Client: The target is a condensation domain-containing protein from Azospirillaceae: MDISEGSVFRRTTPGKIVETASVLSIANDSVGIPHVRFRVHYERVDTADELRTLALAAFSELFNERVLA
The starting nanobody, numbered sequentially along its chain, is: DVQLVESGGGLVQAGGSLRLSCAASGFTFSKYFMYWGRQAPGKGREWVSGINKNGGLTAYASSVKGRFTISRDNAKNTLYLQMNNLKPEDTALYYCARVDILDEYRVQNYWGQGTQVTVSS

In silico complex, binder last:
Amino acid sequence: MDISEGSVFRRTTPGKIVETASVLSIANDSVGIPHVRFRVHYERVDTADELRTLALAAFSELFNERVLA
Amino acid sequence: DVQLVESGGGLVQAGGSLRLSCAASGFTFSKYFMYWGRQAPGKGREWVSGINKNGGLTAYASSVKGRFTISRDNAKNTLYLQMNNLKPEDTALYYCARVDILDEYRVQNYWGQGTQVTVSS
């Protein structure tokens, strides 16, 4: 499975909230460390989507389930 | 002592292929996210590809996507980078890195010494 622009992943939080992350970009910071910028959708929760950024390694630990279309 | 030893570099003509290896020792390899990075002469270090601890998730820089494939063999403590359709722009010193996740936003990398890849036109 590949983390790239347009990829969609999900996780279930300890509170049983399902979060769906849509990858917008992967970019290096000033020292060459890649970060993932993504939009989070909260399933079955009346909350607007959020824009977040995580280091690539951290993203992969939190969002390890690929969602196919 | 943590050691990362890259190998498999060399001189190759454009359109050619190389397979890089990174032999890891001194730590539990299967517990770590790993990167490949590269540095061309006169340029800063550029991230190339990453792979999570079990190999289930991979990521690639846009400049190499579709041409390079990252993989790992946790039983052999070895990280690989298959490089196909090489271009002169791929000429660089290639490093592997062990990634220590400090928090959601920060990591600390432990880099190897690197292996030289030179692509002639």

Consultant: All structures here are modelled, and every effect on binding is a prediction, not a measurement.

Client: Say whether L57I+D103M hurts or helps binding.

Consultant: Neither, by prediction, so the starting design stays. In CDR2, Ile57 keeps leucine's packing against target Met1 and Ile3 but trades Phe9 for Asn64. In CDR3, Asp103 only grazes target Ala58, and methionine finds no lasting partner.

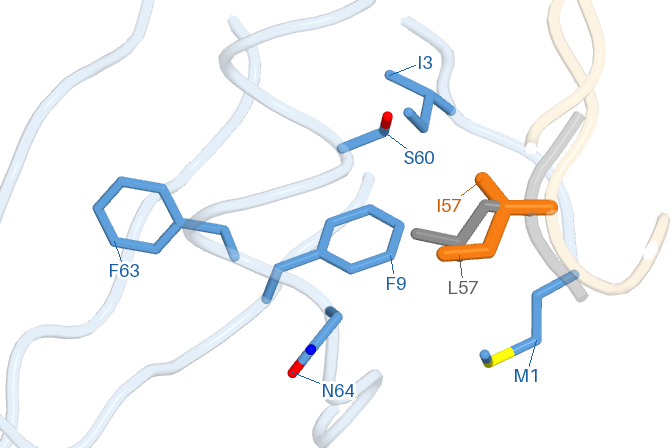
L57I, with the old side chain gray, the new one orange, and target residues including Met1, Ile3, Phe9 and Asn64 blue. Throughout, dashed lines are the polar contacts of just the one model drawn; some don't hold up in repeat predictions, and the text doesn't count them.

Client: Would N54G+G56N+Q108Y likely compromise the binder's hold?

Consultant: Unlikely; the predicted hold stays about the same, and the mutations are dropped. Binder positions 54 and 108 make no steady contact before or after. Asn56 keeps glycine's hydrogen bond to target Met1, which uses only backbone atoms.

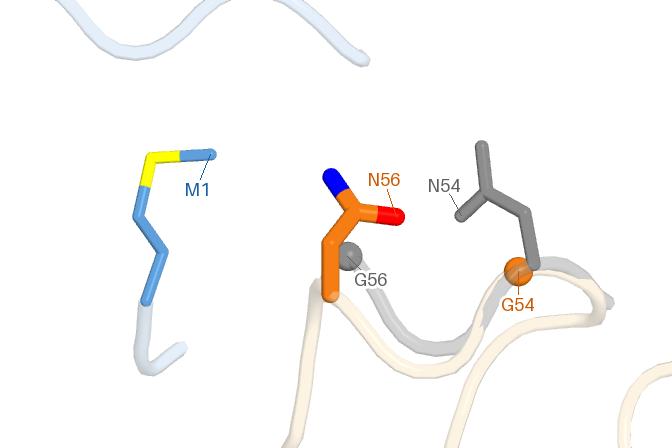
G56N and N54G, with target Met1.

Client: Does K53E+L57G tend to improve or spoil binding?

Consultant: It tends to spoil predicted binding and is discarded. Binder Lys53 loses its salt bridge to target Glu61, which a glutamate might repel, and Gly57 has no side chain to lay against target Met1, Ile3 and Phe9. The pose shifts, and binder Phe33 leaves target Leu56 and Ser60. Either mutation could be responsible.

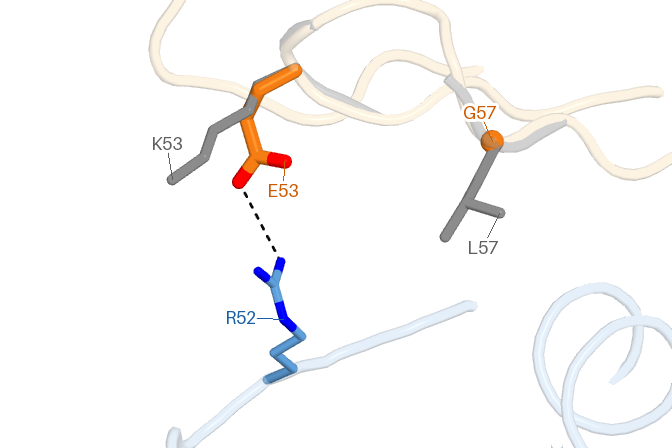
L57G and K53E, with the old binder laid onto the new pose and target Arg52 drawn.

Client: Say whether Y105M+N109M hurts or helps.

Consultant: Neither, in the models, so the starting design stands. Binder Met105 keeps tyrosine's backbone hydrogen bond to target His35, while its packing moves from Leu54 to His35 and Thr53. Binder Met109 gives up only a faint touch on target Ile33.

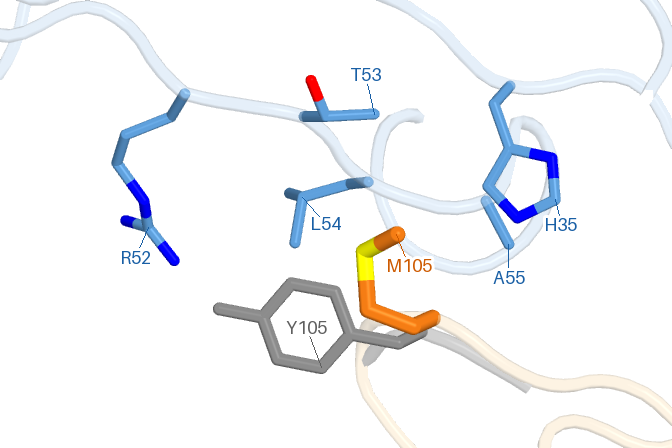
Y105M, with target His35, Thr53 and Leu54.

Client: Would G56N+T58K likely loosen the hold?

Consultant: Unlikely; the computed hold is much the same, and neither is kept. Binder Asn56 still bonds to target Met1, and Lys58 keeps threonine's backbone bonds to target Met1 and Ile3, although binder Leu57 slips off that isoleucine. Such backbone pairing can plausibly accommodate different side chains.

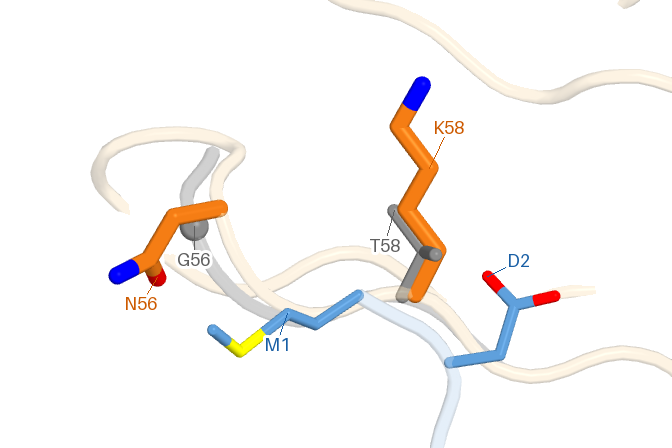
T58K and G56N, with target Met1 and Asp2.

Client: Let me know whether Y35F+L57M tends to improve or spoil binding.

Consultant: It tends to improve predicted binding, making this the best design so far. In CDR1, Phe35 sheds a hydroxyl and still rests on target Pro34. Binder Met57 keeps target Ile3 and Phe9, leaves Met1, and reaches Ser60 and Asn64, perhaps because its flexible chain follows that surface well. Binder Ala59 also gains target Ile3, and binder Asn109 and Trp111 settle against target Ile33. Neither mutation can be credited alone.

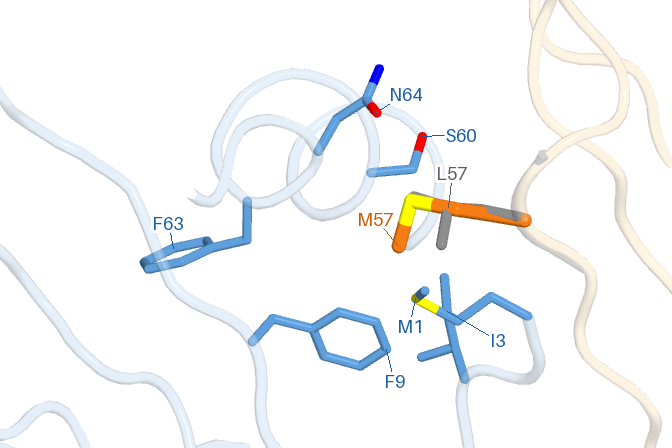
L57M, with target Ile3, Phe9, Ser60 and Asn64.

Client: On that design, does F33L+F35Q+E104Q hurt or help?

Consultant: It hurts predicted binding badly and is dropped. Binder Leu33 keeps target Ala57 but exchanges Leu56 for Glu61, and polar Gln35 scarcely reaches target Pro34. Binder Gln104 turns glancing contacts into hydrogen bonds with target Arg52 and Ala55 and packing on Leu54. The lost hydrophobic packing probably outweighs those gains.

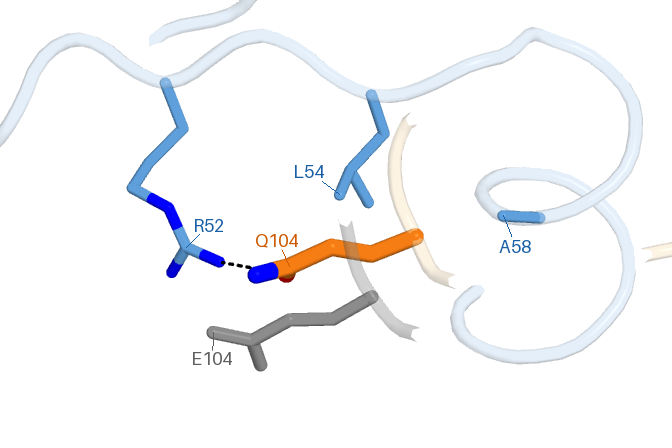
E104Q, with target Arg52, Leu54 and Ala58.

Client: Would T58H+A59V+I101N likely compromise the hold?

Consultant: Yes, severely, by prediction, so none carries forward. Beforehand, binder Thr58 pairs with the target's backbone, Ala59 sits against target Ile3 and Leu56, and Ile101 covers target Ala57. This candidate cannot be placed reliably, so crowding at 59 and lost hydrophobicity at 101 are only guesses.

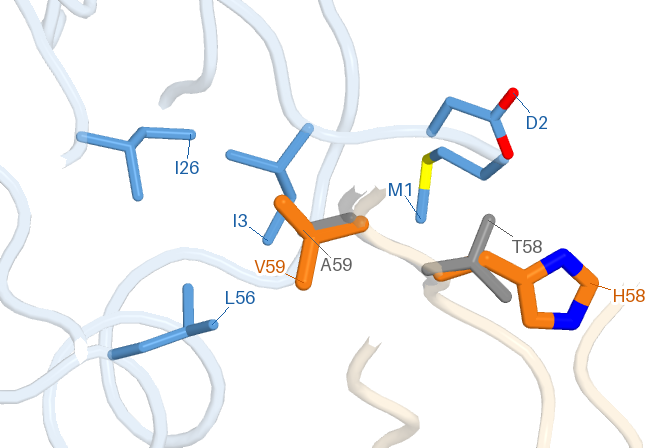
A59V and T58H, with target Met1, Ile3 and Leu56.

Client: Does A59I+I101L tend to improve or spoil binding?

Consultant: It tends to spoil modelled binding greatly and is rejected, again with no trustworthy pose. Isoleucine may not fit where binder Ala59 meets target Ile3 and Leu56. However, both candidates that enlarge Ala59 also replace binder Ile101, whose shape against target Ala57 could matter as much.

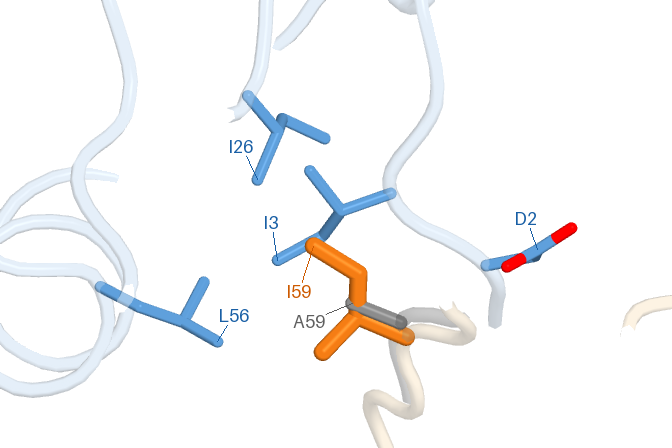
A59I, with target Ile3, Ile26 and Leu56.

Client: Say whether F35L+M57T+N109I hurts or helps.

Consultant: It helps, by prediction, and becomes the best design so far. Binder Leu35 keeps target Pro34, and Ile109 offers target Ile33 a nonpolar partner in place of an amide. Yet Thr57 retains only target Ile3 of methionine's partners, and binder Trp111 loses target Ile33, so the contacts do not readily explain the gain.

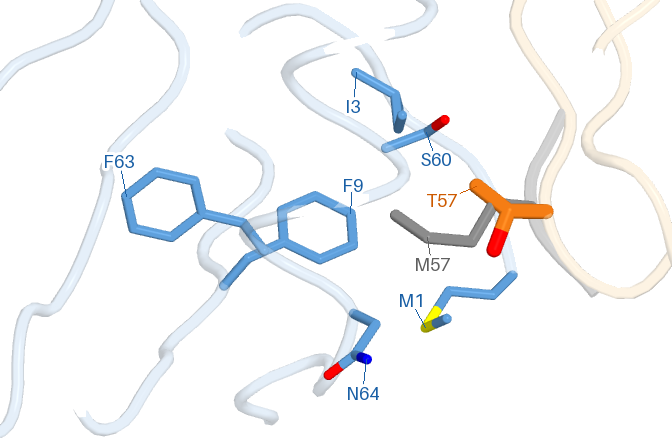
M57T, with target Ile3, Phe9, Ser60 and Asn64.

Client: Would F33L+V99F+V107L likely weaken that design's hold?

Consultant: Yes, the expected hold is far weaker, and the mutations are dropped. Binder Phe33 had covered target Leu56, Ala57 and Ser60, with Val99 on target Ala57 and Val107 on target Ile33 and Ala55. No dependable pose emerges; removing the ring or enlarging the valines may disrupt a close fit.

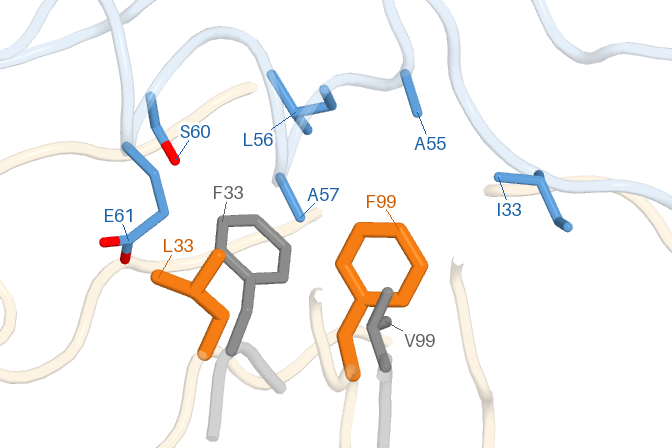
F33L and V99F, with target Leu56, Ala57 and Ser60.

Client: Tell me whether F33V+I101R tends to improve or spoil binding.

Consultant: It tends to spoil predicted binding severely and is discarded. Binder Phe33 and Ile101 both lie on the target's helix, the latter against Ala57, Ala58 and Glu61. The new contacts are uncertain, but valine may leave a gap, and a charged arginine may suit those alanines poorly.

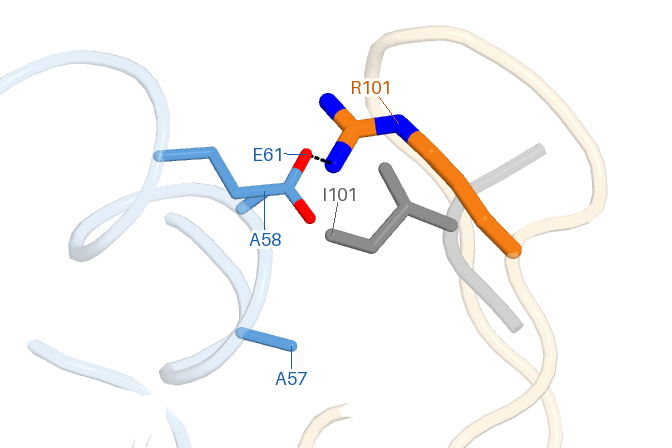
I101R, with target Ala57, Ala58 and Glu61.

Client: Does G56V+Y105D hurt or help?

Consultant: Neither, as computed, so the best design so far stands. Binder Val56 keeps the backbone bond to target Met1 and adds packing there, while Asp105 only brushes target Leu54, where tyrosine had rested. The effects may be small or may cancel.

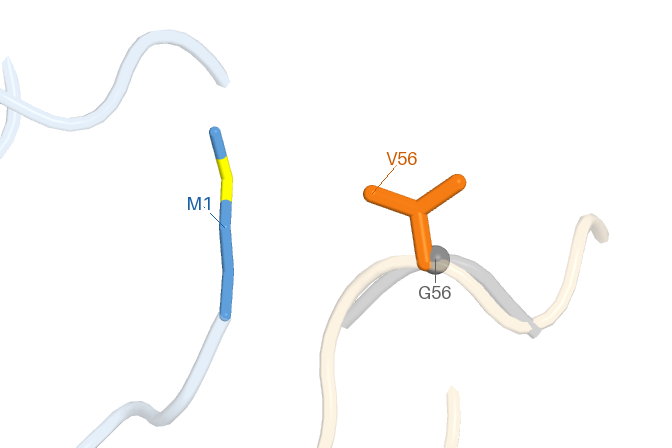
G56V, with target Met1.

Client: Would F33Y+T57M+E104Y likely compromise the hold?

Consultant: Yes, the predicted hold weakens, and none is kept. Binder Tyr33 retains target Leu56, Ala57 and Ser60, and Tyr104 meets target Leu62 as glutamate did. Binder Met57 adds target Met1, Phe9 and Asn64 to Ile3. These contacts leave the decline unexplained, though burying the new hydroxyl at 33 could be costly.

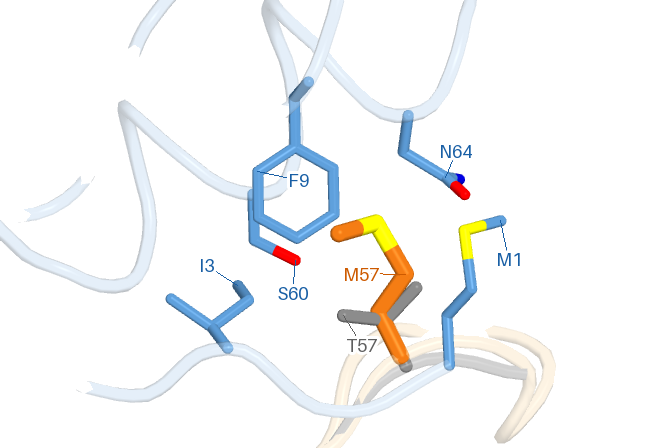
T57M, with target Met1, Ile3, Phe9 and Asn64.

Client: Does G56M+T58Y tend to improve or spoil binding?

Consultant: It seems to do neither in the models and is set aside. Both binder positions keep their backbone bonds to the target's N-terminus. Tyr58 also leans on target Met1 and Asp2, without evident benefit.

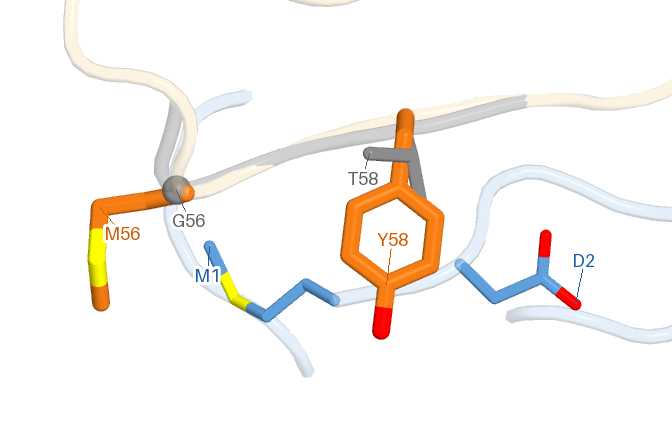
T58Y and G56M, with target Met1 and Asp2.

Client: Say whether T57M+I109A hurts or helps.

Consultant: It helps predicted binding, giving a new best design so far. Where binder Thr57 met only target Ile3, methionine also reaches Met1, Phe9, Ser60 and Asn64. The smaller binder Ala109 still touches target Ile33. Broader packing plausibly contributes, though the mutations are not separated. It also suggests that F33Y or E104Y caused the earlier decline.

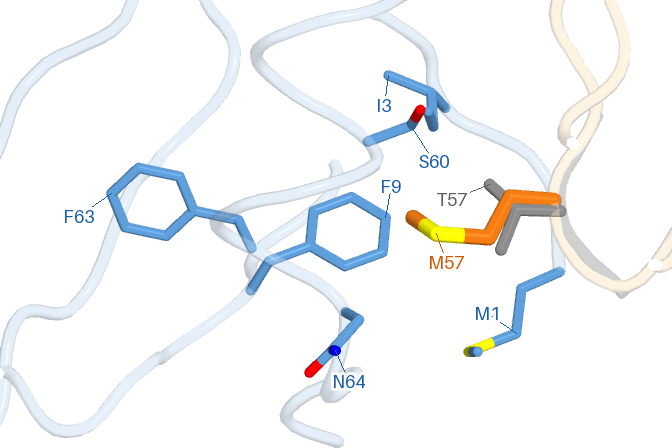
T57M, with target Met1, Ile3, Phe9, Ser60 and Asn64.

Client: Would N54G+T58K likely compromise that hold?

Consultant: Unlikely; the modelled hold stays about level, and neither is adopted. Binder position 54 still has no steady partner, and Lys58 preserves the backbone bonds to target Met1 and Ile3. Framework Lys65 loses its salt bridge to target Asp2, apparently at little cost.

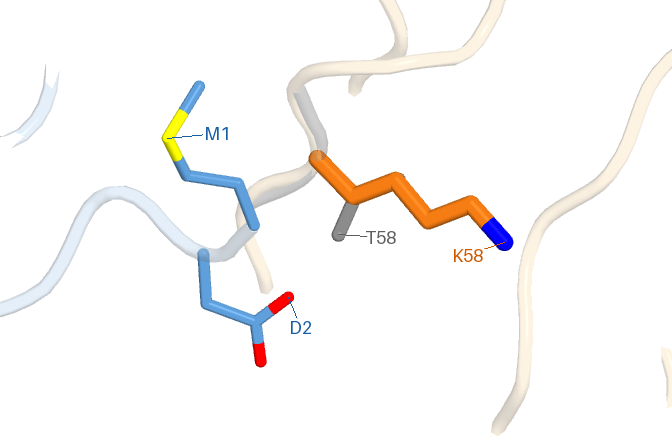
T58K, with target Met1 and Asp2.

Client: Which design is best overall?

Consultant: The one carrying Y35L+L57M+N109A relative to the start. Its interface is confidently modelled, and its predicted binding is far better: DVQLVESGGGLVQAGGSLRLSCAASGFTFSKYFMLWGRQAPGKGREWVSGINKNGGMTAYASSVKGRFTISRDNAKNTLYLQMNNLKPEDTALYYCARVDILDEYRVQAYWGQGTQVTVSS

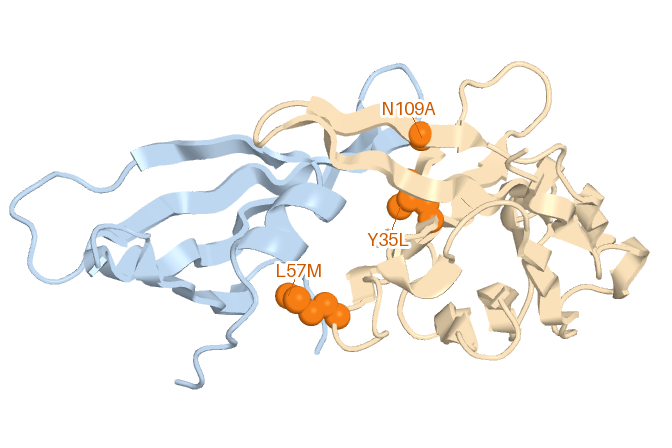
The final complex, with the target pale blue, the binder pale orange, and side chains that differ from the start as orange spheres.

Client: What does this target want from a binder?

Consultant: The predictions favor close nonpolar packing on the target's helix around Leu56 and Ala57, supplied by binder Phe33, Ala59, Val99 and Ile101. They favor flexible Met57 spanning target Ile3, Phe9 and Asn64, although smaller residues can serve. Target Ile33 and Pro34 suit hydrophobic partners: binder Leu35, Trp47, Val107 and Ala109. Binder Lys53 and Glu104 supply opposite charges for target Glu61 and Arg52. Binder positions 56 and 58 hold the target's N-terminus through their backbones and accept varied side chains.

The predictions argue against replacing binder Phe33 or Ile101, enlarging Ala59, Val99 or Val107, putting glutamine at 35 or glycine at 57, and reversing the charge at 53. Each warning is an inference from mutations made in combination.